Scientist: The target is a DUF2141 domain-containing protein from Bacteroidota.

Target sequence: MLTISYAHAQETQINITGIKSVKGKIVLSLFKNSQAFDKEQPYKSFVFDKNDLVNGALTVTIKVETGTYGIALLDDENSNGKMDKSFIGIPKEGFGFSDFYLEKLKKPAFDDFKVDLKAAHNKVAIRVKYL

Starting binder: DELEREIIYLLMRELNRLIMKGVKEEEEFSGEEELLKFAVRRFVREAAKKGVSRRDALRIGLKYMRRKGNPMFNDVIRVVERMLQ

Computed backbone of the complex, before any changes:
């Protein structure tokens, strides 16, 4: 009998909905705990284009180890890396959180949107909201 | 008007900051309304740097938020309305 042991980064499917435009990029930031989220110290970040956007929906895949994470989404429609400087125009920055839809103008707690990613198939939903 | 668009940008930036960054620890607040007041005051200070009065900045922001019809603006609209009296 073969015993196979892997350091398992598992594929997690992220189903993103409510995206308004193909412009810009989607940035996902993963946080391991409340302190990391409060201090804006993501464990990993992933960037996706929106080329496959269909009816405001986009499915992406990330690879991370099993564990508890909070996943925050930024729809960086202006994608120039200069979000709060001399850029002219009204920003269309969208935001979202794993399995949690924010209803108030405040930063959520990590516990509001934390998800457990396991060895099995993982699926996470993020609904994008714009101000 | 380009200046008006810049003022709206400042407001939206400060409201997005509440969601993504929160507030600094030493600026603790006991309620949601106080957080919104803090964000609106920061917006007004930034608008002043562009030569726009407190009253004009608040009016521009209020007009925009009312036109958008986004329910997330409901509480901040009330805060701005009270600040304008």
């Amino acid at each position: 009998m073969l015993t196979i042991s892997y350091a398992h980064a598992q594929e997690t499917q992220i189903n993103i909905t409510g995206i308004k435009s193909v412009k810009g990029k989607i940035v996902l930031s993963l946080f391991k705990n409340s302190q990391a989220f409060d201090k804006e110290q993501p464990y990993k970040s992933f960037v996706f284009d929106k080329n496959d956007l269909v009816n405001g929906a986009l499915t992406v895949t990330i690879k991370v180890e099993t564990g508890t994470y909070g996943i925050a989404l930024l729809d960086d429609e202006n994608s120039n890396g200069k979000m709060d400087k001399s850029f002219i125009g009204i920003p269309k920055e969208g935001f979202g959180f794993s399995d949690f839809y924010l209803e108030k103008l405040k930063k959520p707690a990590f516990d509001d949107f934390k998800v457990d990613l396991k060895a099995a198939h993982n699926k996470v939903a993020i609904r994008v909201k714009y101000l | 008007d380009e200046l008006e668009r810049e003022i709206i940008y400042l407001l939206m930036r400060e409201l997005n900051r509440l969601i993504m960054k929160g507030v600094k620890e030493e600026e603790e607040f006991s309620g949601e309304e106080e957080l919104l007041k803090f964000a609106v005051r920061r917006f007004v200070r930034e608008a002043a740097k562009k030569g726009v009065s407190r009253r004009d900045a608040l009016r521009i922001g209020l007009k925009y938020m009312r036109r958008k019809g986004n329910p997330m603006f409901n509480d901040v609209i009330r805060v701005v309305e009270r600040m304008l009296q």

All complexes here are computer models, so structures and binding outcomes alike are predictions, not measurements.

True or false: with I8M and L15K, the binder is predicted to bind less well than the starting design.

Colleague: True, far less well. In the binder's first helix, I8 rests against target I90 and L15 against target L105. The mutant has no reliable placement. A charged lysine probably suits the greasy L105 poorly, though I8M could contribute.

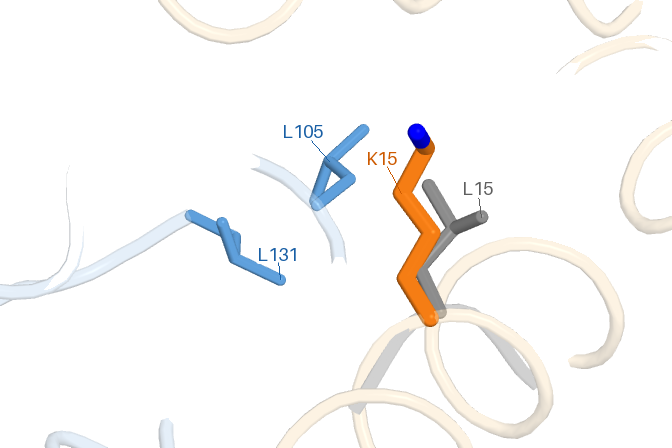
Binder mutation L15K near target L105 and L131, with the old side chain gray, the new one orange and target residues blue. Each close-up shows one of several predicted models, with close polar atoms joined by dashes; the text follows the consensus of the predictions, so the two can differ.

Scientist: How does predicted binding shift, if at all, with K21V?

Colleague: It hardly shifts. Binder K21 forms a salt bridge with target E40. Valine gives that up but still touches E40, and its backbone hydrogen-bonds to target K107, perhaps compensating. We keep the starting design.

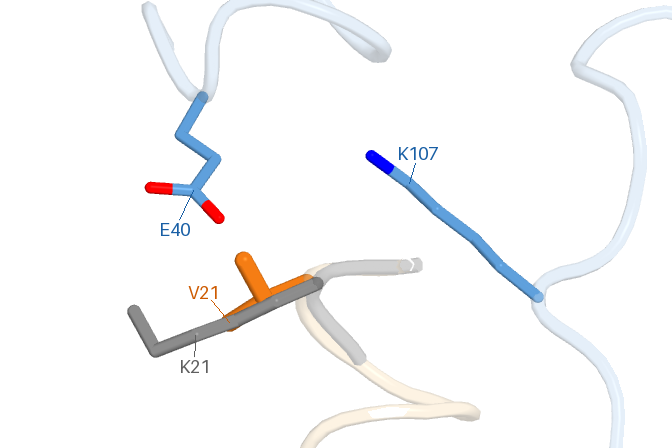
K21V with target E40 and K107.

Scientist: Is modeled binding preserved with R5K, E6H, L15V and I19F?

Colleague: No, it's greatly reduced, and the docking becomes uncertain. Binder R5 and E6 contribute little contact, but I19 nestles among target F95, F97, L102, L105 and L131. Phenylalanine may crowd that hydrophobic pocket, while valine at 15 may fall short of L105.

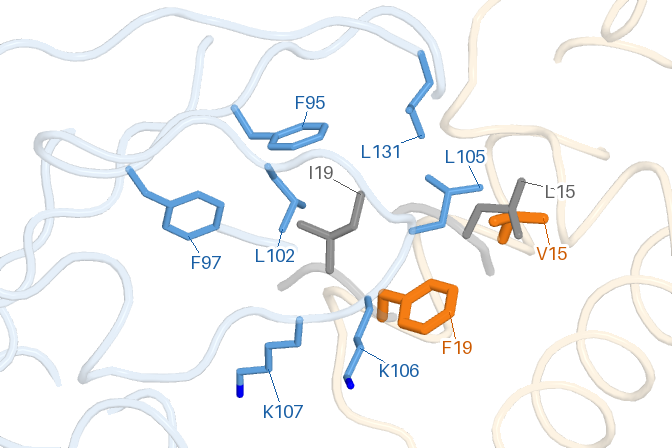
I19F and L15V near target F95, F97, L102 and L105.

Scientist: What is the expected affinity change for L18V with L35F?

Colleague: An increase, making this the best design so far. Binder V18 keeps the backbone hydrogen bond to target K107 and adds contact with L105 and K106. In the binder's second helix, F35 reaches target K106, where leucine had no lasting contact. Binder L36 and V76 loosen from L105, but the closer fit along this target loop seems to outweigh that. Neither mutation can be credited alone.

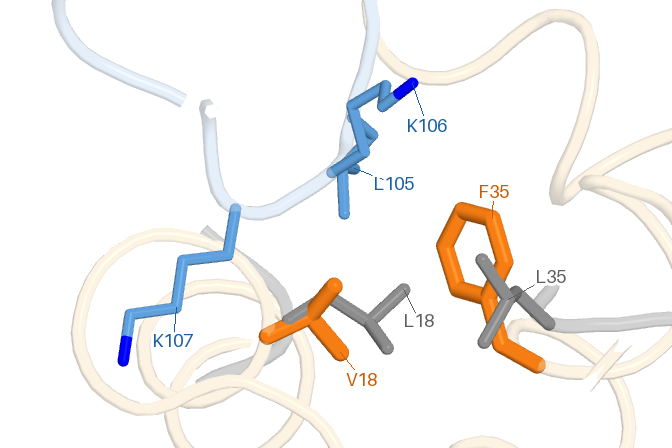
L18V and L35F with target L105, K106 and K107.

Scientist: True or false: adding Y9Q, L15V, E32A and Y64R weakens predicted binding.

Colleague: True, severely, and no convincing complex emerges. Binder Y9 and Y64 lie against target P91 and I90, L15 meets L105, and E32 pairs with K104. Losing two aromatic rings, some hydrophobic reach and a salt bridge together is plausibly too much.

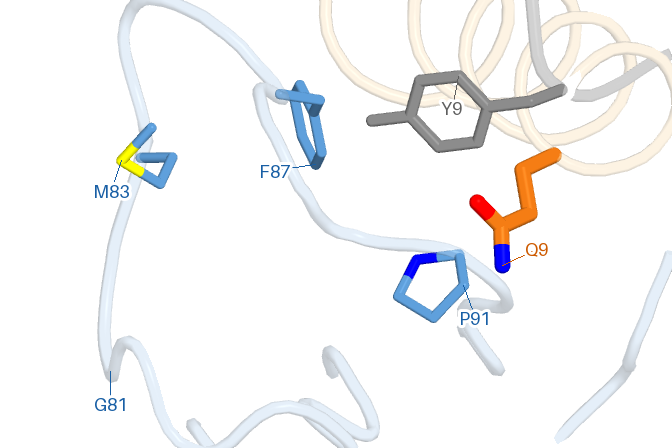
Y9Q near target F87 and P91.

Scientist: Which way, if any, does V76L move predicted binding?

Colleague: Sharply downward. In the binder's fourth helix, V76 only grazes target L105, whereas leucine presses against it. Despite gains near target L131 and E93, binder V18 loses its contacts with L105 and K106 and its backbone bond to K107. The extra bulk probably pushes that loop away.

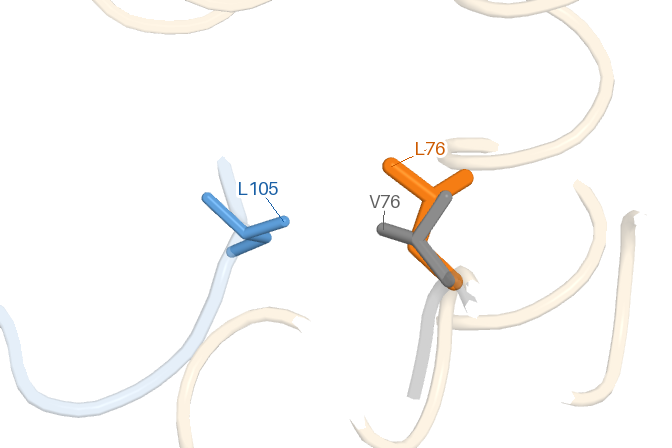
V76L with target L105.

Scientist: Does modeled binding hold up with R5L, N16Y, G22F and D75E?

Colleague: No, it's reduced. Binder Y16 gains hydrogen bonds to the backbone of target E93 and L131, F22 settles against target D38, K39 and E40, and L5 makes no lasting contact. But the salt bridges from binder 75 to target K104 and binder K21 to E40 disappear, as does binder F35's contact with K106. Those losses may outweigh the gains.

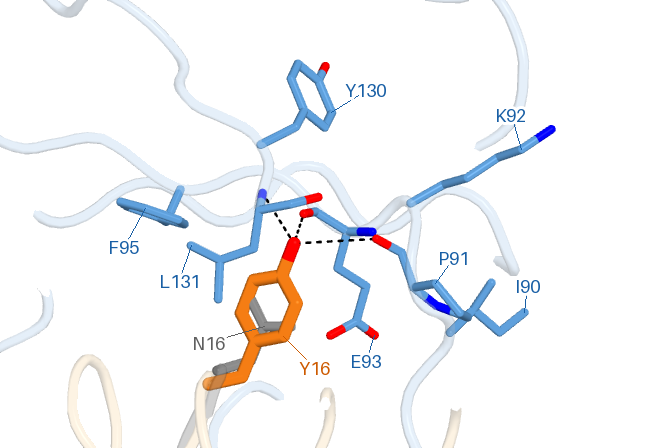
N16Y near target E93, F95 and L131.

Scientist: What affinity change is expected from M12Y, K21W, E32Q and N70M?

Colleague: A large decrease. Binder 12 moves from target I90 to K92, E93 and L131, and W21 cannot pair with E40. Binder Q32 trades the K104 salt bridge for a bond to L105's backbone, while M70 touches K129 and L131 but loses the bond to Y130's backbone. Binder K68 also approaches target K92, a likely repulsion. No single culprit stands out.

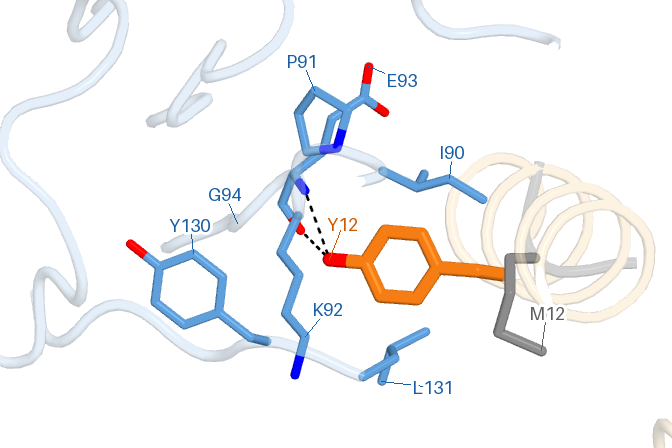
M12Y near target I90, K92, E93 and L131.

Scientist: True or false: with I8V, the binder is predicted to fall behind the best design so far.

Colleague: False; it does about as well. The shorter valine loses touch with target I90, suggesting that contact is dispensable. That points toward L15K in the first mutant, although methionine at 8 might behave differently. I8 stays.

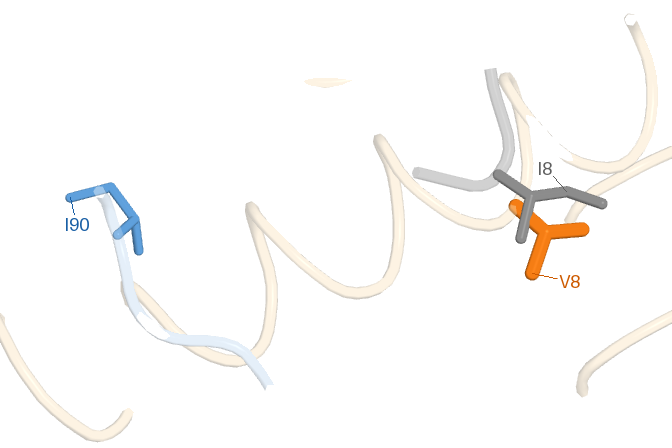
I8V with target I90.

Scientist: How does predicted binding respond to N16H?

Colleague: It shifts upward. In the binder's first helix, asparagine only brushes target E93, F95 and L131. Histidine fits against P91, E93 and L131 and hydrogen-bonds to E93's backbone. A flat, polar ring seems to suit this spot, even though binder V18 loses contact with K106. H16 joins V18 and F35 in the best design so far.

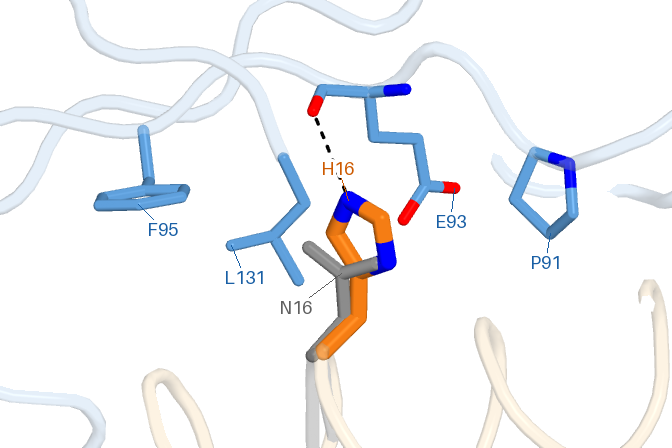
N16H with target P91, E93, F95 and L131.

Scientist: Is predicted binding preserved with V18S and I19E?

Colleague: No, it's much weaker, with no dependable binding position. Glutamate would bury a charge in the hydrophobic pocket that binder I19 fills, which is probably costly. Serine also offers target L105 less nonpolar surface than V18 does.

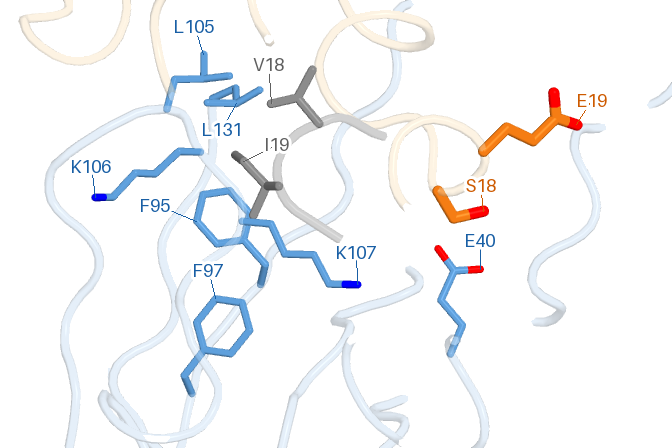
I19E and V18S laid onto the earlier design's pose, near target F95, F97, L105 and K107.

Scientist: What is the expected affinity change with E6G, K68L, D75E and V76A?

Colleague: A large decrease. Binder 6 and 68 lose faint contacts with target I88 and L131, while A76 still skims L105. E75 loses the K104 salt bridge, and binder N70's bond to target Y130 goes too. Those losses could matter despite some new contacts, and glycine may destabilize the first helix.

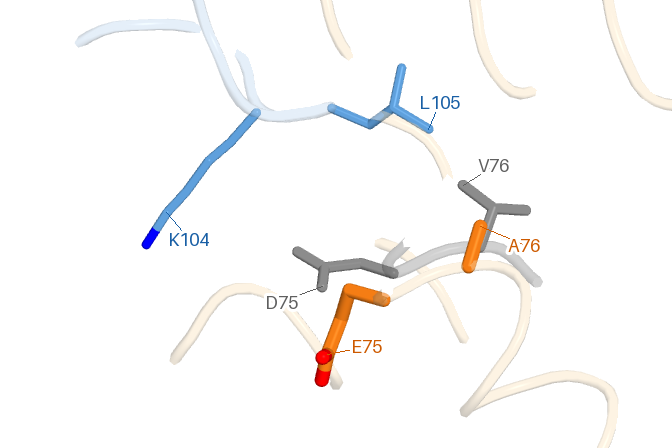
D75E and V76A with target K104 and L105.

Scientist: True or false: E6K, M12V, R13E and K21I lower predicted binding.

Colleague: True. Binder 6 and 13 are marginal to the interface. V12 keeps target P91 but exchanges I90 for L131, and I21 makes much the same trade as the tolerated valine. Binder H16 slips off P91, and M72 off K104 and L131, so a looser fit may be responsible.

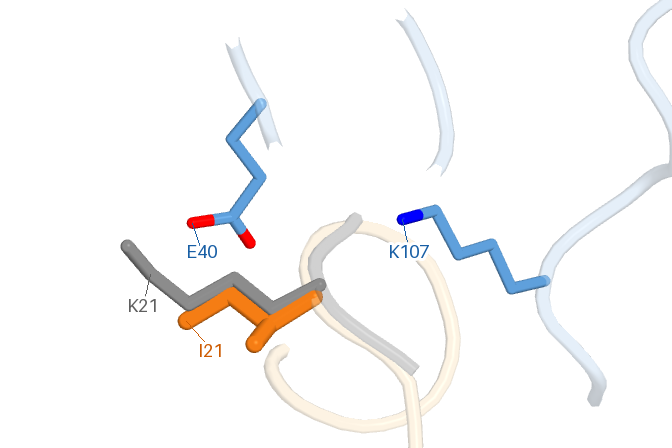
K21I with target E40 and K107.

Scientist: Does predicted binding shift with F35L and F73Y?

Colleague: It shifts downward. Returning binder 35 to leucine removes its contact with target K106, whose long aliphatic stem can lie against a ring. Binder Y73 still meets target L131, but M72 loses F95. The missing ring or the added hydroxyl could be to blame.

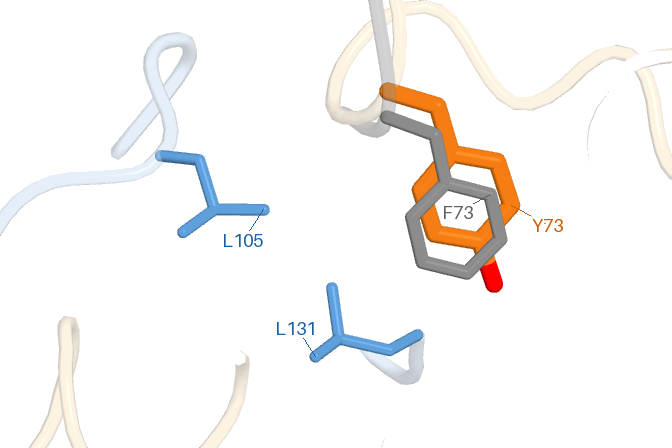
F73Y with target L105 and L131.

Scientist: Is modeled binding maintained with L15I, K21Q, F35N and D75E?

Colleague: No, it's greatly reduced. Binder I15 still meets target L105, and Q21 hydrogen-bonds to E40, but N35 loses K106 and E75 gives up the K104 salt bridge. Binder V18, I19 and N70 shed contacts too. As in both earlier D75E mutants, keeping the charge doesn't keep the bridge, perhaps because glutamate is too long.

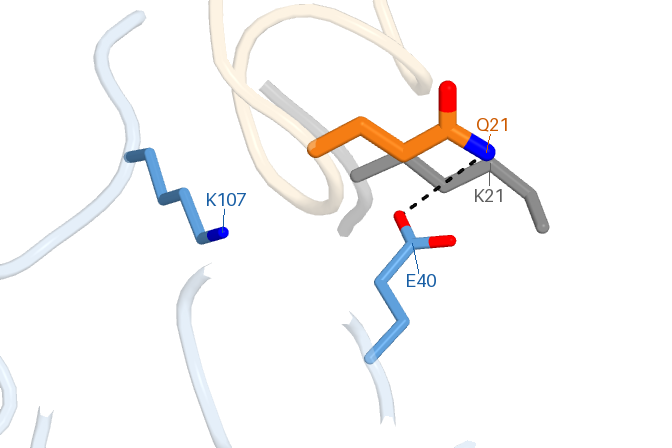
K21Q with target E40 and K107.

Scientist: What affinity change is expected for R5E, M20L, K21V and F29Y?

Colleague: An increase, and all four enter the best design so far. Binder M20 only skirts several target residues, whereas L20 sits against L74 on a target strand. V21 again swaps the E40 salt bridge for a backbone bond to K107, and E5 and Y29 make no lasting contact. Since K21V alone changed little earlier, leucine's hydrophobic fit is a plausible explanation, though it isn't isolated.

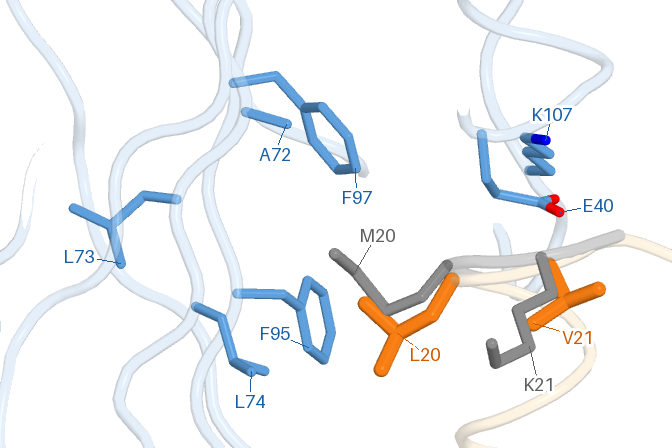
M20L and K21V near target E40, L74 and K107.

Scientist: True or false: with L20A, G22M, F35R and V76R, predicted binding declines.

Colleague: True, steeply, and the binder's placement is unresolved. Binder A20 is probably too short to reach target L74, R35 brings positive charge toward K106, and R76 puts bulk and charge beside L105. M22 also replaces a flexible loop glycine near target K107. Any of these could hurt.

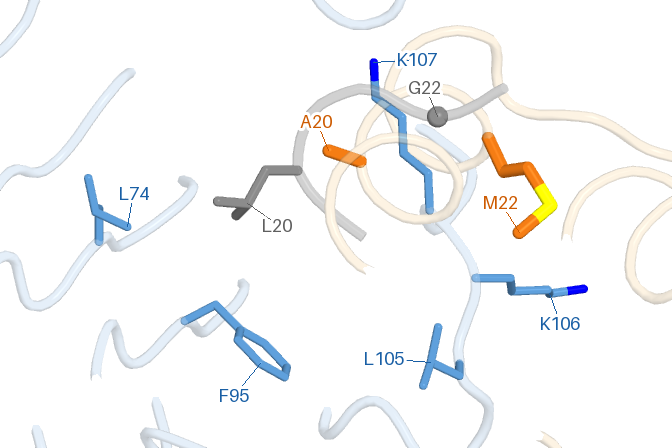
L20A and G22M laid onto the earlier design's pose, near target L74, F95 and K107.

Scientist: Can you tell me how predicted binding shifts with L15Y, I19T, F35Y and F73L?

Colleague: Far downward, without a trustworthy complex. Binder T19 is smaller and more polar than the isoleucine filling the pocket, and Y15 may crowd target L105. The other two mutations alter the binder rings lying against target K106 and L131, so the causes can't be separated.

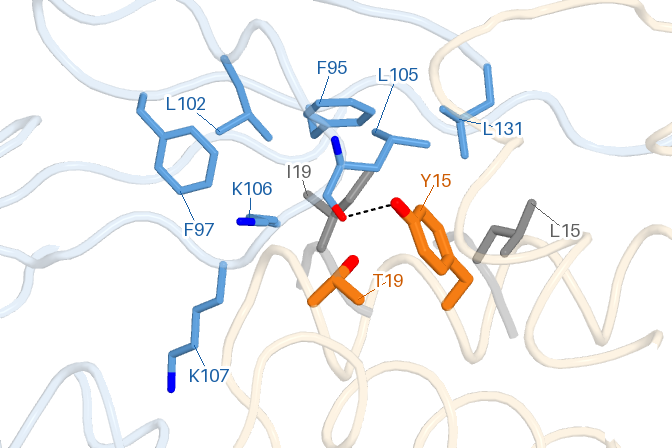
I19T and L15Y near target F95, F97, L105 and L131.

Scientist: Which design comes out best overall?

Colleague: The one carrying R5E, N16H, L18V, M20L, K21V, F29Y and L35F. It is predicted to bind far better than the start, with a confidently modeled interface.

Final binder: DELEEEIIYLLMRELHRVILVGVKEEEEYSGEEEFLKFAVRRFVREAAKKGVSRRDALRIGLKYMRRKGNPMFNDVIRVVERMLQ

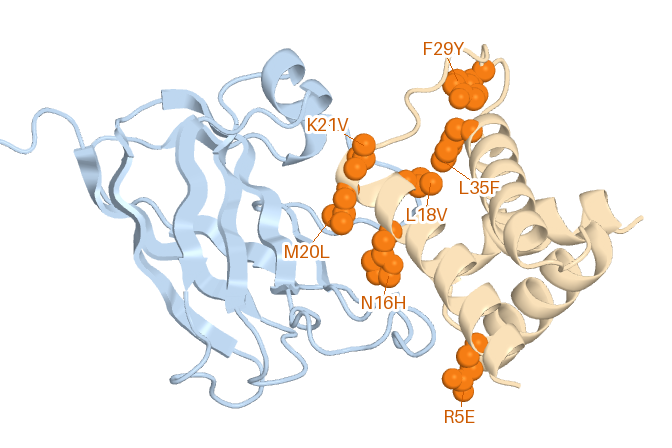
The final complex, with the target pale blue, the binder pale orange and side chains that differ from the start as orange spheres.

Scientist: So what does this target want from a binder?

Colleague: The predictions favor a closely fitted hydrophobic center: binder I19 among target F95, F97, L102, L105 and L131, with L15 against L105 and L20 against L74. Binder M72 spans the same patch, and F73 covers L131. Every mutant replacing L15 or I19 fares far worse, though always with other mutations present.

Around that center, they favor binder V18 and F35 along the target's L105–K107 loop, backbone bonds from binder 18 and 21 to K107, and histidine at 16 bonding to E93's backbone. Binder Y9, M12 and Y64 cover the target's I90–P91 region, N70 bonds to Y130's backbone, and a short acidic D75 pairs with K104.

The contact from binder I8 and the salt bridge to target E40 appear optional. The predictions argue against charge or large size changes at binder 15 and 19, and against extra bulk at 76, where an added contact seems to cost more than it brings.